A tyrosine on one strand of the target, with a loop glutamate nearby, marked the site examined here. The target was a bacterial L,D-TPase catalytic domain-containing protein, and the binder was a nanobody of 116 residues. Every structure and binding outcome below is a prediction, with no affinity measurement behind it.

Target sequence: MLDLVASLVVDLSDQKLTVYNSNHDVVRVIPVSTGKASTPTPIFDTKVFTKYRAVTLRGRTYTVPGVPYTMCVSANEAICMHAAPWQENAGKAFGVPRSNGCVRMPLAHARWLFENTPKGTPVSIQA

Starting nanobody: QLQLVESGGGLVQAGGSMRLSCAASGTSDIGQMGWHRQAPGKQRELVAKIGGILEYYDDSVKGRFTISRDNTKNTVYLQMNSLKVEDTAVYYCAAKLHSTPDQWYWGQGTQVTVSS

Structure prediction before any mutation:
Amino acid sequence: MLDLVASLVVDLSDQKLTVYNSNHDVVRVIPVSTGKASTPTPIFDTKVFTKYRAVTLRGRTYTVPGVPYTMCVSANEAICMHAAPWQENAGKAFGVPRSNGCVRMPLAHARWLFENTPKGTPVSIQA
Amino acid sequence: QLQLVESGGGLVQAGGSMRLSCAASGTSDIGQMGWHRQAPGKQRELVAKIGGILEYYDDSVKGRFTISRDNTKNTVYLQMNSLKVEDTAVYYCAAKLHSTPDQWYWGQGTQVTVSS
Repeated sequence: MLDLVASLVVDLSDQKLTVYNSNHDVVRVIPVSTGKASTPTPIFDTKVFTKYRAVTLRGRTYTVPGVPYTMCVSANEAICMHAAPWQENAGKAFGVPRSNGCVRMPLAHARWLFENTPKGTPVSIQA
Repeated sequence: QLQLVESGGGLVQAGGSMRLSCAASGTSDIGQMGWHRQAPGKQRELVAKIGGILEYYDDSVKGRFTISRDNTKNTVYLQMNSLKVEDTAVYYCAAKLHSTPDQWYWGQGTQVTVSS
């Protein structure tokens, strides 16, 4: 049986997340917003460590309650992928760096990815 | 070496409140801190945690429990309000280190008993 989601690639220059199945076919290309120049998303190979349907995101200068479909890709949970409904509601396009380091995506895509991506799925974050 | 020292447990009537504290010492490599609990005959379960960019609560305690951290004292707190008899358990302070991110390190535990 093919795994629908077998690996994820985040392309920082193109601001897209590509989903590959177990045959290495592209299943979906998701527009994302990764870290701004002042707060860049790090380049590294990793995996999905943890998944939460809803969490509070808390940084030094911000608190965002009720953030849906969050998957963290660092074990300390400092770098996560999640929906950004506040960005959609503000009419701010994805495909442009906007975050404090996390990988933001449209809500419908975040839901699909969350429901289909097991913990342990490889994630590569590339320039 | 990492040491986690809990305080604040005890006996409380249902509907009451209690605050647990946990001071961490012996390392600066702490990535996350949190609270787990173990009721008689049950497995240890995550109650709440804070660290990285996340604050997380188990569904059974959302709206009643609040985790907070004093970074200057390397101390985590659990404010427990509207306590129920089913909250009775040994509560363990827990931490994950940046260097060993897949492993929880545990305090000695403190008993919380909620009487009806």

Numbering runs sequentially along each chain and follows no antibody scheme. At the start, the nanobody's CDR2 lay against target Y52, the strand from T56 to R58 and the loop bearing E77, while CDR3 touched target A75 and N76. Each variant was made from, and compared with, the best design so far, called the working design.

## K49G and Y56E

Binder K49 had packed against target Y52, hydrogen-bonded to it and formed a salt bridge with E77, while binder Y56 leaned on the same tyrosine. Modelled with the target, the K49G/Y56E variant was seemingly a far weaker binder. No reliable pose emerged. Stripping two partners from target Y52 probably contributed, though their shares could not be separated.

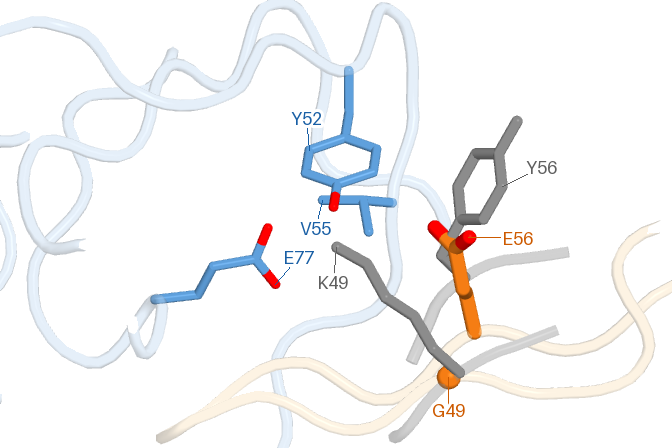
K49G and Y56E near target Y52, V55 and E77, with old side chains gray, new ones orange and target residues blue. Here and below, any dashes link polar atoms that lie close in one sampled model; a bond that most other predictions lack is treated as absent in the text.

## K49Y and P101R

K49Y replaced the lysine that bridged target Y52 and E77, and P101R replaced a CDR3 proline resting on target A75. The variant was predicted to perform worse than the working design. Its placement was uncertain. Tyrosine lacks the charge that paired with target E77, a plausible cost, but the arginine may also have mattered.

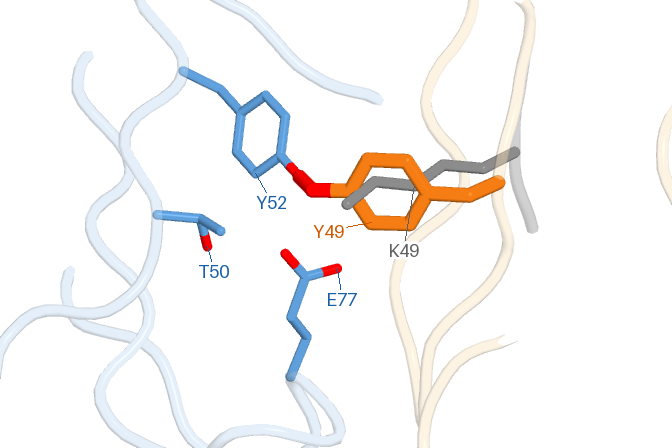
K49Y beside target T50, Y52 and E77.

## G51S and E55K

In CDR2, G51 only grazed target N76, whereas E55 made a backbone hydrogen bond with target T56 and a salt bridge with R58, packing against both. Incorporating G51S and E55K was expected to reduce affinity. No dependable pose resulted. A lysine facing target R58 would turn attraction into repulsion, although the serine's effect remained unknown.

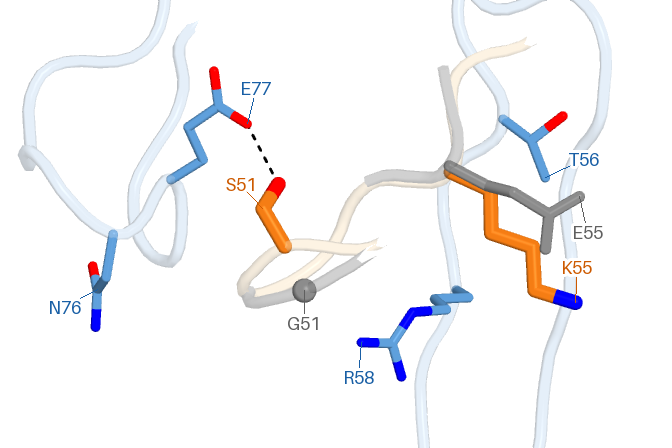
G51S and E55K with target T56, R58, N76 and E77.

## Q32S and I53R

Q32, in CDR1, brushed target A75, N76 and E77. I53, in CDR2, packed against target L57, A78 and C80, with backbone hydrogen bonds to R58 and E77. What Q32S and I53R produced was far weaker predicted binding. The complex could not be modelled confidently, and neither swap could be blamed alone.

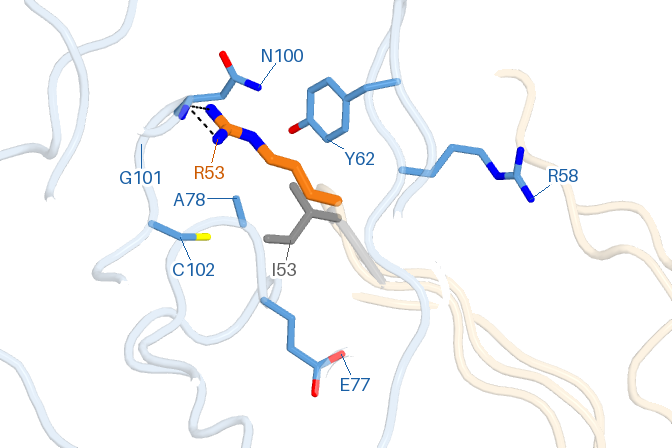
I53R among target R58, Y62, E77, A78 and C102.

## I53Q

I53Q put a polar amide where isoleucine had met target L57, A78 and C80. Upon this swap, the complex was predicted to form about as readily, and it was not kept. The glutamine retained the backbone bond to target R58 and hydrogen-bonded to Y62 and the backbone of A78. Binder Q32 gained contact with target E77, while binder L54 left target C72. New polar bonds apparently offset the lost contacts.

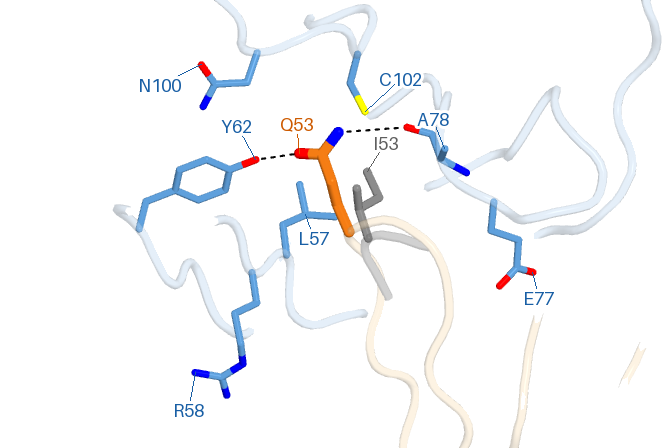
I53Q with target L57, R58, Y62 and A78.

## I53L

I53L moved the branch point of the side chain lying against target L57, A78 and C80. In the modelled complex, this variant appeared to be a weaker binder. It had no trustworthy pose. Since the two residues are similarly hydrophobic, shape or backbone preference probably made the difference.

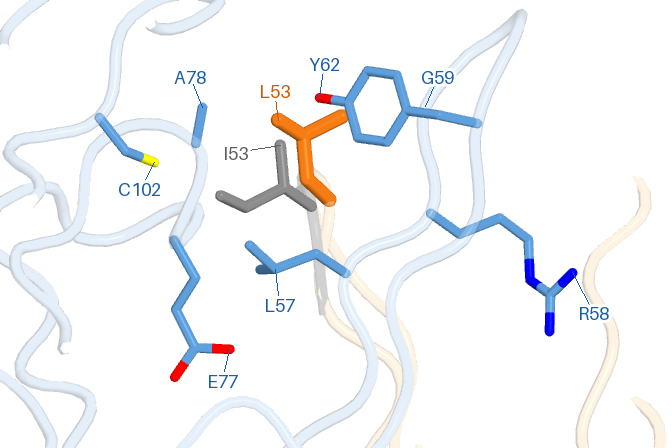
I53L near target L57, R58, Y62 and A78.

## G52V

G52V added a side chain to a CDR2 glycine that had skimmed target R58, N76, E77 and A78. The variant performed far better in the prediction and became the working design. Valine packed against target A78, although binder I53 lost its packing with target L57 and C80 and its backbone bond to E77. Filling space beside the target loop, or stiffening CDR2, may have outweighed those losses.

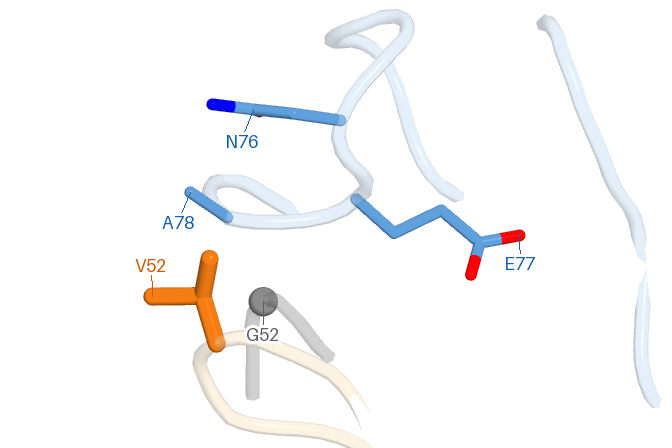
G52V beside target N76, E77 and A78.

## L54H

L54, in CDR2, sat against target Y52, V55 and E77. Incorporating L54H was predicted to reduce affinity sharply. No convincing pose was found. A rigid, polar ring may have fitted poorly into this partly hydrophobic space.

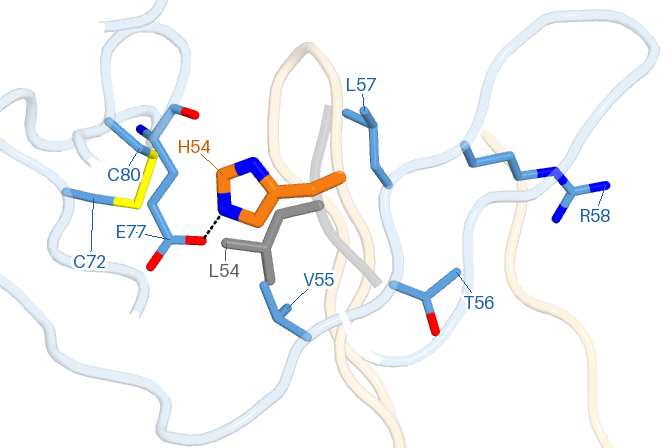
L54H among target V55, L57, C72, E77 and C80.

## P101Y

P101Y placed an aromatic ring where the CDR3 proline touched target A75. The swap left computed binding essentially unaltered and was not carried forward. Tyrosine met the same alanine, so its extra bulk apparently found nothing more to grip.

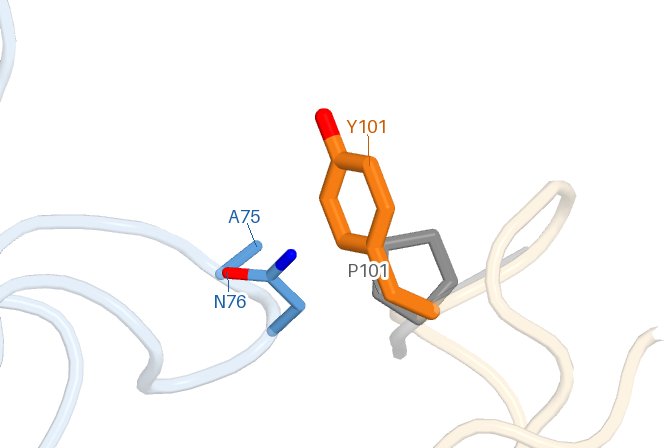
P101Y near target A75 and N76.

## G31D and V52S

G31, in CDR1, had no steady target contact, while binder V52 rested on target A78. Upon G31D and V52S, the complex was predicted to form more readily, and both entered the working design. The aspartate packed against target N76, and the serine only grazed R58, N76 and A78. The new CDR1 contact may have supplied the gain, but neither swap was tested alone.

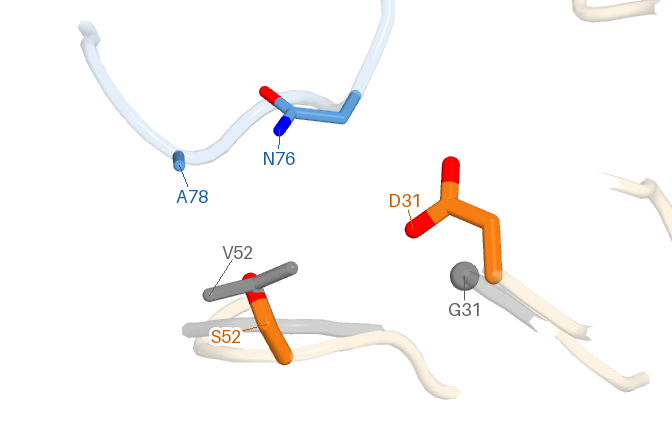
G31D and V52S with target N76 and A78.

## D31A and L54M

Binder D31 lay against target N76, and binder L54 now touched target Y52, V55, L57 and E77. The D31A/L54M variant, modelled with the target, seemed a far weaker binder. Its position could not be settled. Loss of the aspartate contact, a poor fit for the longer methionine, or both could have been responsible.

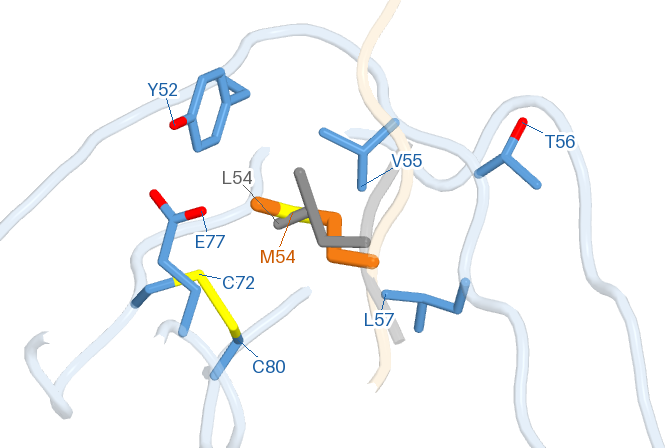
L54M among target Y52, V55, L57 and E77.

## Q32I and L54A

Q32I replaced the glutamine that brushed target A75, N76 and E77, and L54A shortened the leucine touching target Y52, V55, L57 and E77. The variant was predicted to outperform the working design and took its place.

The isoleucine packed against target N76 and E77, while the alanine kept only E77. Binder D31 gained target A75 as binder P101 drew away from it, and binder S52 added packing and a backbone hydrogen bond with target N76. Together, the swaps seemed to seat CDR1 and CDR2 more closely on the target loop.

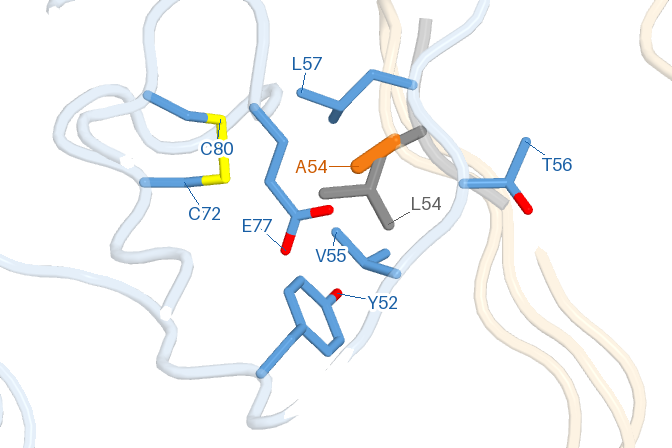
L54A with target Y52, V55, L57 and E77.

## Y56F

Y56F removed the hydroxyl from the CDR2 tyrosine leaning on target Y52. Incorporating it was not expected to alter affinity appreciably, and the working design kept its tyrosine. Phenylalanine preserved the packing, which suggested that the hydroxyl contributed little.

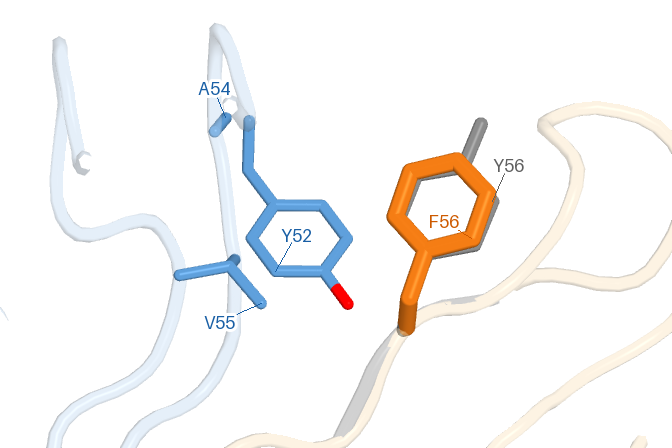
Y56F beside target Y52, A54 and V55.

## Y56E

Y56E exchanged the same ring, still against target Y52, for an acidic side chain. What it produced was far weaker computed binding. No reliable pose remained. Set beside the phenylalanine result, this single swap implied that target Y52 favored a broad aromatic partner, which a carboxylate could not imitate.

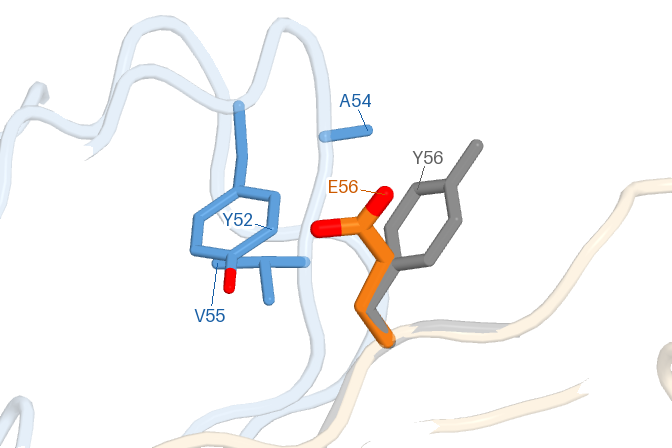
Y56E, laid onto the earlier design's pose, near target Y52, A54 and V55.

## Y56A and P101L

Binder Y56 packed against target Y52, whereas binder P101 by now scarcely reached target A75. Upon Y56A and P101L, the complex was predicted to form far less readily. Its geometry was uncertain. Losing the ring was the likelier cause, since position 101 had earlier tolerated tyrosine, but the leucine was not tested separately.

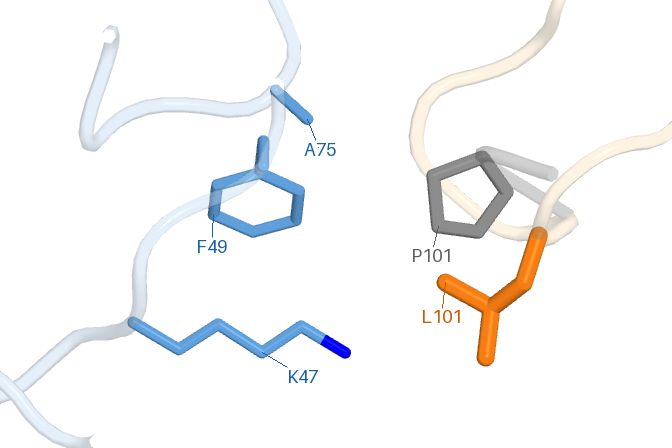
P101L, laid onto the earlier design's pose, near target K47, F49 and A75.

## S52V and I53R

Binder S52 packed against target N76 and A78, with a backbone bond to N76. Binder I53 touched target L57, R58 and A78, with backbone bonds to R58 and E77. Modelled with the target, the S52V/I53R variant was seemingly no different as a binder, and it was not adopted.

Valine reproduced the serine's contacts. Arginine kept the backbone bonds, reached target C102, and hydrogen-bonded to Y62 and the backbones of A78 and N100, perhaps compensating for the lost packing. Its earlier poor showing may therefore have reflected Q32S or the different surrounding residues.

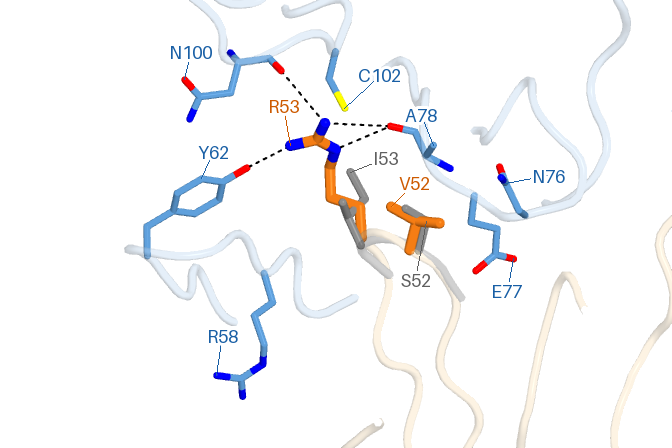
S52V and I53R with target R58, Y62, N76, A78, N100 and C102.

## The resulting design

The best design overall carried G31D, Q32I, G52S and L54A. It was predicted to bind far better than the start, with a confidently modelled interface.

Final sequence: QLQLVESGGGLVQAGGSMRLSCAASGTSDIDIMGWHRQAPGKQRELVAKIGSIAEYYDDSVKGRFTISRDNTKNTVYLQMNSLKVEDTAVYYCAAKLHSTPDQWYWGQGTQVTVSS

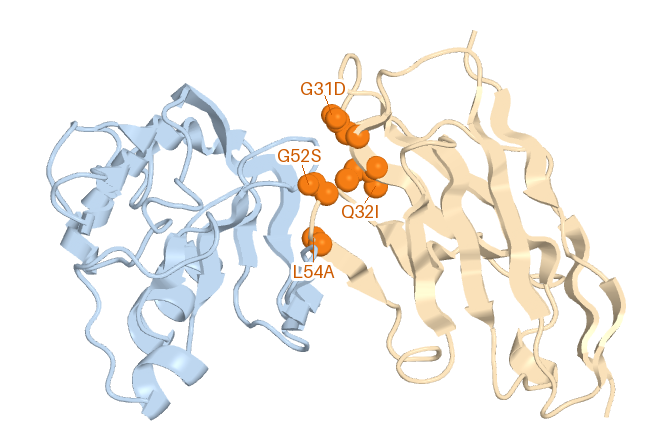
The whole final complex, with the target pale blue, the binder pale orange and side chains that differ from the start as orange spheres.

## What the target favored

The predictions favored an interface carried by CDR2 and supported by CDR1. Target Y52 was best served by an aromatic ring at binder position 56, either tyrosine or phenylalanine, and a hydrogen-bonding lysine at 49. Binder positions 53 and 55 paired with the target strand through their backbones, and glutamate at 55 complemented target R58. The evidence for binder K49 and E55 came only from paired swaps.

Against the target loop from A75 to A78, the models preferred serine or valine to glycine at binder position 52. Aspartate at 31, isoleucine at 32 and a small alanine at 54 were also favored, each as part of a pair. Binder position 53 accepted isoleucine, glutamine or, in one setting, arginine, while changes at 101 brought no gain.

The predictions argued against removing the ring at binder position 56, or placing histidine at 54 or leucine at 53. Less certainly, they also discouraged methionine at 54, replacement of K49 and reversal of the charge at 55.